The target was PqqD from Deinococcus, a peptide chaperone of pyrroloquinoline quinone biosynthesis.

Target sequence: MTLRLYRGARLRYDRTRDQHVLLRAEEVTELNATAHEILSLCDGRTQAALVDELRSRYPQADPDDLAADVAEFLAEAHASQWVQRDGSGQDGAERAEPEQEGAGQDVTGHDGVGA

The binder was a 126-residue nanobody, which began as: QVQLQESGGGLVMTGGSLRLSCAVSGRTFLLNPVAWFRQAPGKEREFVSGMLLDTGSTYSADSVKDRFTISRDKTKNTVYLQMNSLKPEDTAVYYCAASTSGFSGPGAFERGLDYWGQGTQVTVSS

Predicted complex (target, then binder):
Amino acid sequence: MTLRLYRGARLRYDRTRDQHVLLRAEEVTELNATAHEILSLCDGRTQAALVDELRSRYPQADPDDLAADVAEFLAEAHASQWVQRDGSGQDGAERAEPEQEGAGQDVTGHDGVGA
Amino acid sequence: QVQLQESGGGLVMTGGSLRLSCAVSGRTFLLNPVAWFRQAPGKEREFVSGMLLDTGSTYSADSVKDRFTISRDKTKNTVYLQMNSLKPEDTAVYYCAASTSGFSGPGAFERGLDYWGQGTQVTVSS
Repeated sequence: MTLRLYRGARLRYDRTRDQHVLLRAEEVTELNATAHEILSLCDGRTQAALVDELRSRYPQADPDDLAADVAEFLAEAHASQWVQRDGSGQDGAERAEPEQEGAGQDVTGHDGVGA
Repeated sequence: QVQLQESGGGLVMTGGSLRLSCAVSGRTFLLNPVAWFRQAPGKEREFVSGMLLDTGSTYSADSVKDRFTISRDKTKNTVYLQMNSLKPEDTAVYYCAASTSGFSGPGAFERGLDYWGQGTQVTVSS
């Protein structure tokens, strides 16, 4: 199971708000720095790899609390169609042709895709 | 779970000052925002002041913005409300509230705050 931003969802920095935002379905959602950091790590890696990366960045955080917070956030992000999980349920449903996602953005400066 | 514990309330004369503290503990990785609300007897709970912890931006109700200041101490996971020039109408139970839903901006205060402290009484006498 790998994580990427939902198709059509993009992370952007909004200079008027001085804030990172998620753009989706004509909605602009302002993100705190931690939420933005989690979403920027949804670049095709697994949730376990994402949690490991955040643990290395935040060694003073309780690692189980951090993992639980990330899991809750990602579950809500998935339910809200901000993040998609790939690699489960390859069942013969129509797949779009494989395309290079040229955009899975960590932060800025790239037409973003990442999950 | 996030736990919020208010302290610093009490009785103060009109014109006096108090500093409220909100100690935050538990799962704080996504903590944002933190805000103070108050509720006077027979009235609805109302927003007082709040802070976006990721940017440091602060917001206050018009009735208090020149008298109350919200601040934080990151090293203690504590948010403060400095209340100056207190008036009898500031008498209320003050609540600290917070969210871990990952939202920011002024709209973060409108999306519902999931965690609430037990409140601390502030009484301003004439």

The site on the target comprised a strand and loop running from T29 to N32, nearby W82, and a helical surface where hydrophobic I38, L54, L66 and F73 lay alongside acidic D65, D69, E72 and E76. Residues are numbered sequentially along each chain, without an antibody scheme.

All structures and binding effects described here were computed, and none was measured. Each candidate was compared with the parent sequence, meaning the best design up to that point. The starting nanobody could not be placed on the target with confidence.

## Candidate 1: R27K

The R27K variant was predicted to bind less tightly than the parent sequence. This CDR1 substitution kept the positive charge but exchanged a guanidinium group for an amine. Neither design had a reliable pose, so contacts could not explain the difference, and R27 was retained.

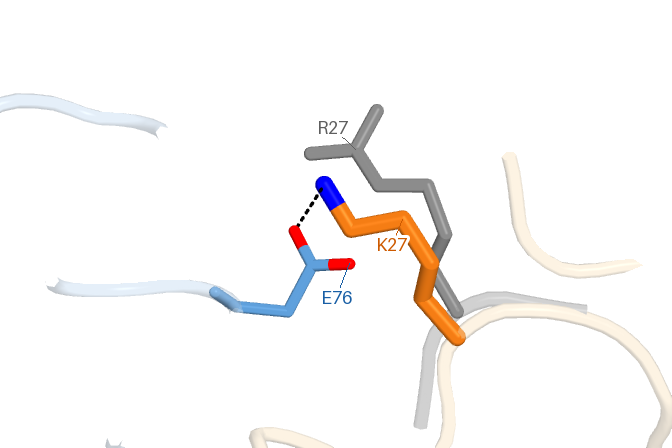
R27K near target E76, with the old binder laid onto the new pose, the old side chain in gray, the new one in orange and the target in blue. Only one of the repeated predictions is pictured each time, with dashes for its possible hydrogen bonds; the discussion ignores those that don't recur across predictions.

## Candidate 2: F103R

The modeled complex suggested that F103R, in CDR3, tightened binding. A credible pose now emerged, with the arginine resting against target T29 and W82. Its long aliphatic stem may have supplied packing while its charge suited the acidic site, although it formed no salt bridge. F103R was carried forward.

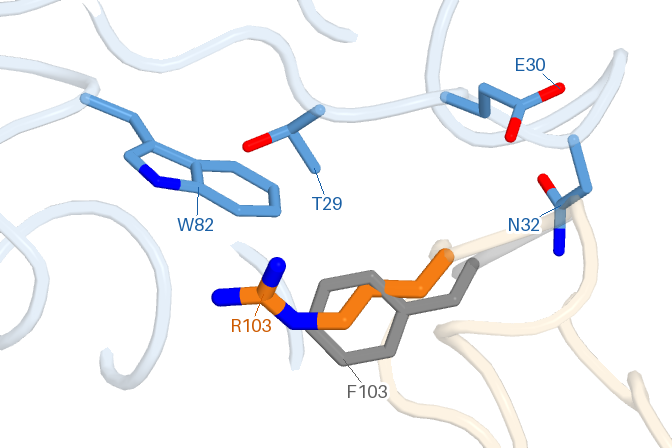
F103R with target T29, E30, N32 and W82.

## Candidate 3: L30S

For L30S, the computed outcome was a binder likely looser than the parent sequence. The CDR1 leucine had packed against target T34, A35, I38, D69 and F73, whereas the serine variant had no dependable placement. A small polar side chain presumably could not cover this largely hydrophobic patch, and L30 was kept.

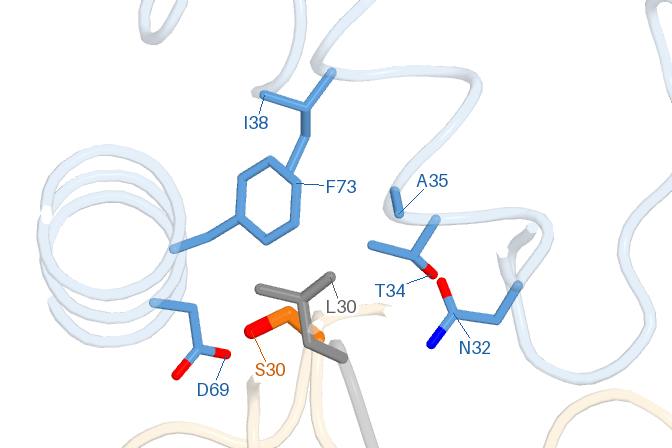
L30S with target N32, T34, A35, I38, D69 and F73.

## Candidate 4: R103D

The R103D variant was predicted to bind far less tightly than the parent sequence. Arginine's packing against target T29 and W82 gave way to an unresolved pose. Aspartate may have been both too short to reach these residues and repelled by nearby acidic groups such as target E30. R103 remained.

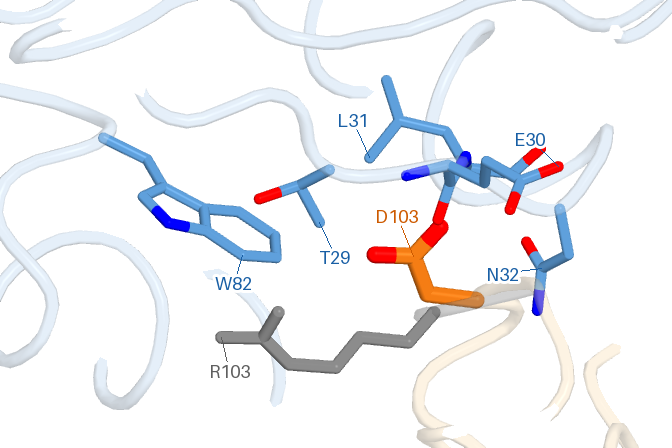
R103D laid onto the earlier design's pose, with target T29, E30, L31, N32 and W82.

## Candidate 5: T100R

Modeling suggested that T100R left binding about unchanged. The CDR3 threonine had only grazed target E72, while arginine formed salt bridges with target D69 and E72. Binder R27 also gained a hydrogen bond to the backbone of target A68, and binder D54 came against target A33. The cost of desolvating and ordering a flexible, charged side chain may have offset these additions. The substitution was not adopted.

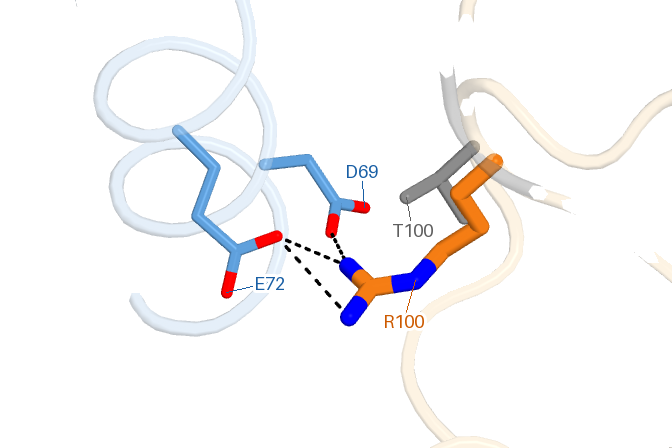
T100R with target D69 and E72.

## Candidate 6: S104Y

With S104Y, the binder was expected to be much looser than the parent sequence. The CDR3 serine had shared a backbone-to-backbone hydrogen bond with target E30 and fitted against E30, L31 and N32. The tyrosine variant could not be positioned reliably, perhaps because so close an approach of the two backbones left no room for a ring. S104 was preserved.

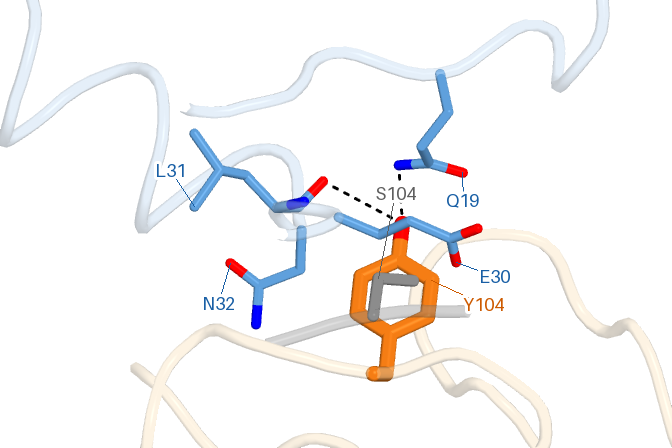
S104Y with target Q19, E30, L31 and N32.

## Candidate 7: S101V

The S101V variant was predicted to bind far more weakly than the parent sequence. This CDR3 serine had made only glancing contact with target F73 and W82, yet valine left the pose uncertain. Such light contacts did not explain so large a loss, though a branched side chain might have disturbed the loop's shape. Serine stayed.

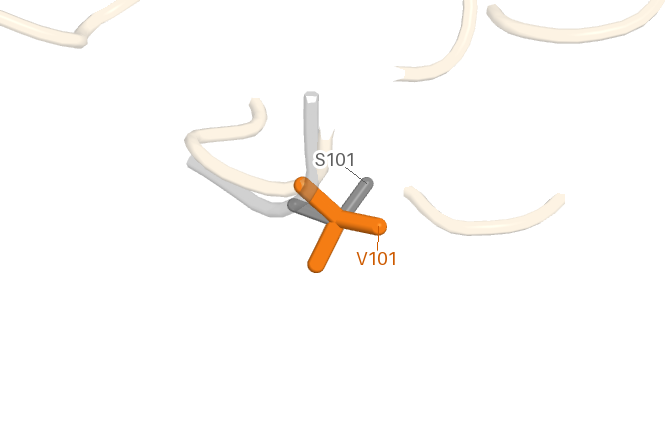
S101V, with no target residue close enough to be drawn.

## Candidate 8: R103M

The modeled complex indicated that R103M loosened binding. Methionine still lay against target T29 but no longer against W82, while binder F29 gained contact with target V70. Together with the phenylalanine and aspartate results, this suggested that a long, flexible chain supported the pose and that arginine's charged tip added something further. The parent sequence was unchanged.

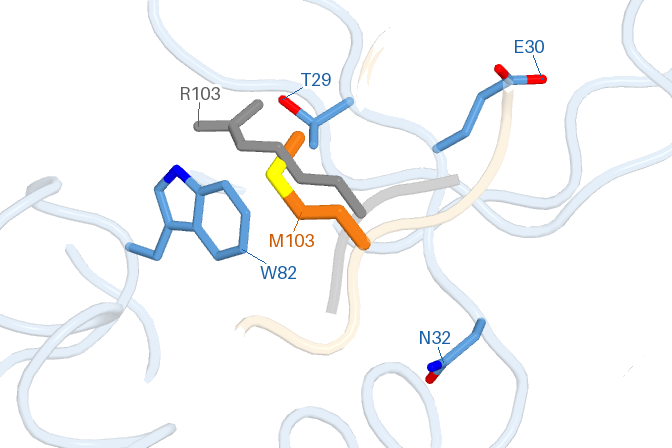
R103M with target T29, E30, N32 and W82.

## Candidate 9: G102E

For G102E, the computed outcome was a binder likely far tighter than the parent sequence. This CDR3 position kept its backbone-to-backbone hydrogen bond with target N32, and the new side chain packed against target F73 and W82. That packing, perhaps helped by a less flexible backbone, apparently outweighed the like charge of nearby target E76.

Elsewhere, binder R27 gained a hydrogen bond to the backbone of target A68, and the backbone of binder S101 gained one to target N32. Binder D54 shifted its packing from target N32 to A33, while binder L30 lost contact with target I38 and D69. The benefit may therefore have been spread across the interface. G102E joined F103R in the parent sequence.

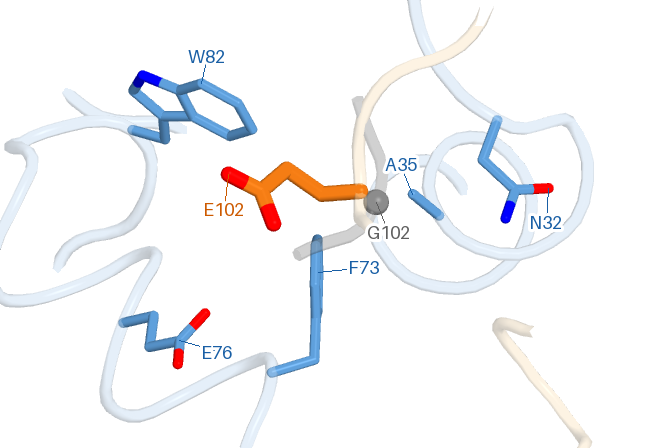
G102E with target N32, A35, F73, E76 and W82.

## Candidate 10: L30S

On the updated parent sequence, the L30S variant was predicted to bind far less tightly. Leucine had contacted target T34, A35 and F73, with its backbone hydrogen-bonded to target N32, and serine again yielded no trustworthy pose. Losses in both backgrounds pointed to a need for hydrophobic bulk here, and L30 was retained.

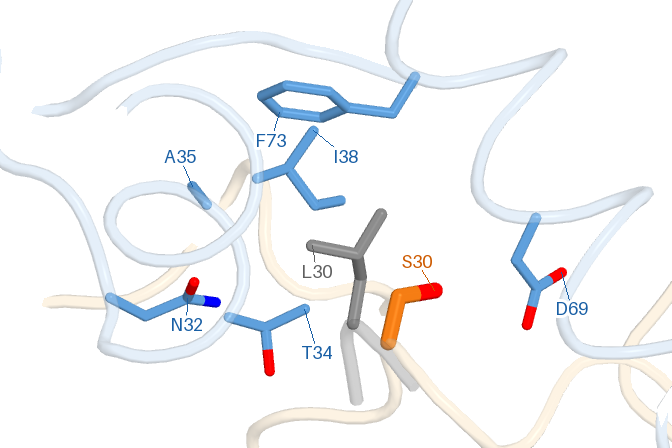
L30S with target N32, T34, A35, I38, D69 and F73.

## Candidate 11: S57T

The model suggested that S57T, in CDR2, weakened binding relative to the parent sequence. Neither serine nor threonine touched the target consistently, so the contacts offered no explanation. The substitution was set aside.

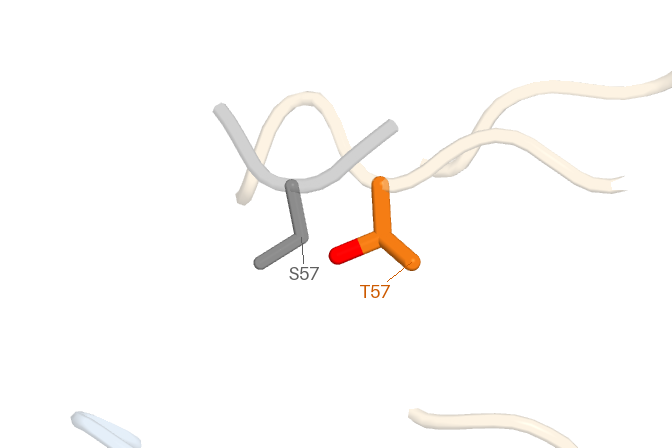
S57T, with no target residue near enough to be shown.

## Candidate 12: P106R

With P106R, a much looser binder was predicted. The CDR3 proline had merely brushed target E30, and the arginine variant lacked a well-defined placement. Because proline restricts the backbone, its value may have lain in shaping the loop, a role that a positive charge near E30 would not replace. P106 was kept.

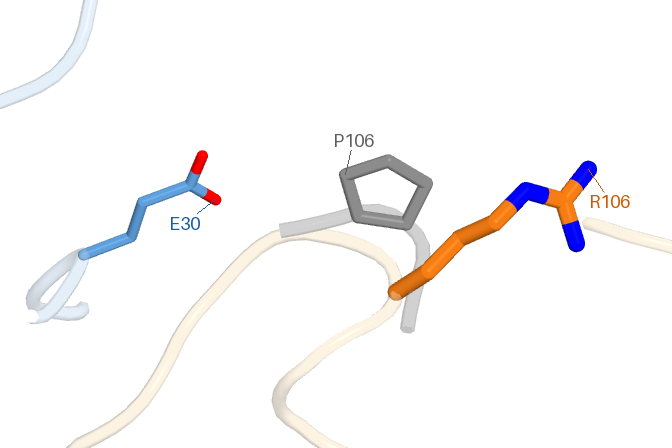
P106R with target E30.

## Candidate 13: F29S

The F29S variant was predicted to bind far less tightly than the parent sequence. The CDR1 phenylalanine had nestled among target T34, I38, L54, Y58, L66 and D69, with its backbone hydrogen-bonded to T34 and D69. The variant adopted a different pose, in which serine touched target D65 and L66 and bonded to D69 through both backbone and side chain. These polar contacts apparently could not compensate for removing a ring from a hydrophobic pocket, and F29 stayed.

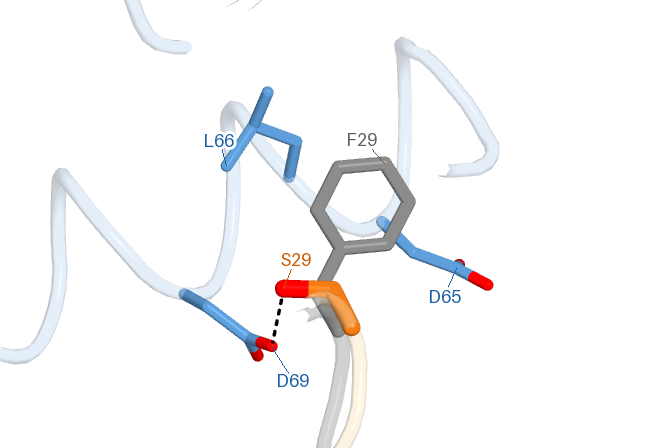
F29S, with the old binder laid onto the new pose, beside target D65, L66 and D69.

## Candidate 14: R27K

Modeling suggested that R27K, now alongside G102E+F103R, greatly loosened binding. Arginine had lain along target D65, A68 and D69, formed salt bridges with D69 and E72, and donated a hydrogen bond to the A68 backbone. Lysine gave no convincing pose. As lysine had also fared worse in the starting design, charge alone seemed insufficient, probably because only the broad guanidinium group could span these partners. R27 remained.

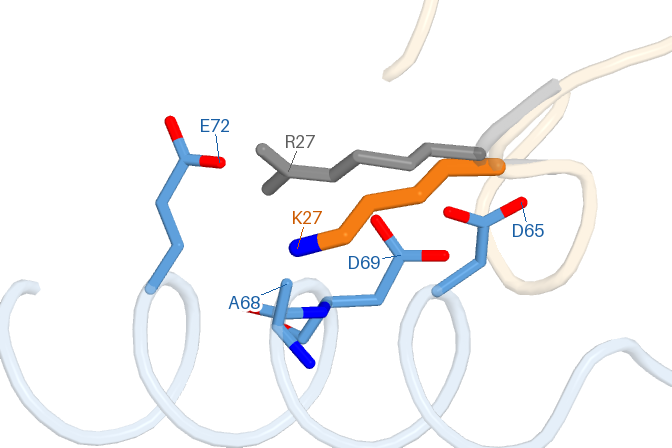
R27K laid onto the earlier design's pose, with target D65, A68, D69 and E72.

## Candidate 15: G107E

For G107E, the computed outcome was a binder likely far looser than the parent sequence. The CDR3 glycine had made no persistent target contact, and the variant could not be placed with confidence. Contacts did not account for the loss, although the loop may have needed a backbone geometry that favors glycine. The substitution was not carried forward.

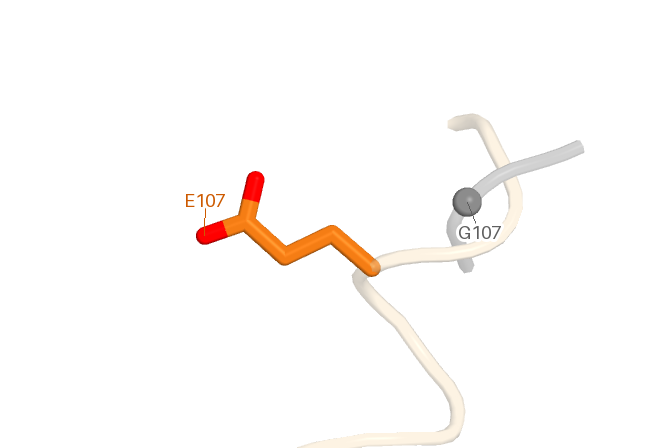
G107E, with no target residue close enough to be drawn.

## The resulting design

The best design overall was G102E+F103R, which was predicted to bind far more tightly than the starting nanobody, through an interface modeled with moderate confidence.

Final sequence: QVQLQESGGGLVMTGGSLRLSCAVSGRTFLLNPVAWFRQAPGKEREFVSGMLLDTGSTYSADSVKDRFTISRDKTKNTVYLQMNSLKPEDTAVYYCAASTSERSGPGAFERGLDYWGQGTQVTVSS

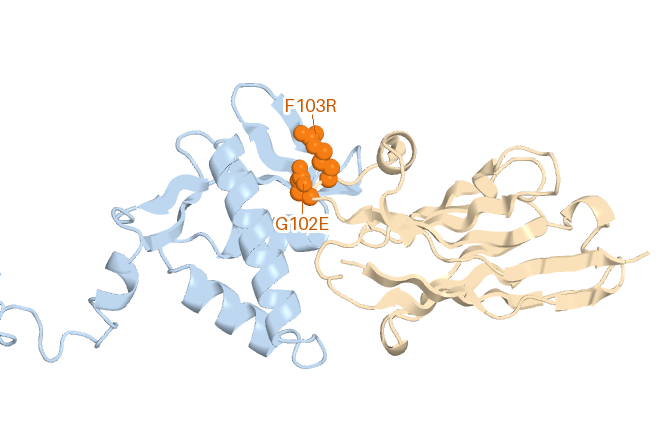
The whole final complex, with the target in pale blue, the binder in pale orange and the G102E+F103R side chains as orange spheres.

Against the target's helices, the predictions favored a CDR1 that combined hydrophobic packing with a specific basic group. Binder F29 supplied an aromatic ring for the pocket around target I38, L54, Y58 and L66, binder L30 covered target A35 and F73, and binder R27 paired with target D69 and E72. The binder's own N32 met target N32, and D54 in CDR2 engaged target A33.

In CDR3, they favored backbone hydrogen bonds from binder S101 and E102 to target N32, and from binder S104 to target E30. The preferred side chains were small serines at 101 and 104, a glutamate at 102 that reached target F73 and W82, and an arginine at 103 against target T29.

The predictions argued against serine at binder positions 29 and 30, lysine at 27, added bulk at 101 or 104, and aspartate at 103. They also disfavored the replacements tried at binder S57, P106 and G107, despite little or no target contact there, and gave no reward for extra salt bridges from position 100. Overall, they favored side chains that fitted their local surroundings over the simple addition of positive charge against an acidic target.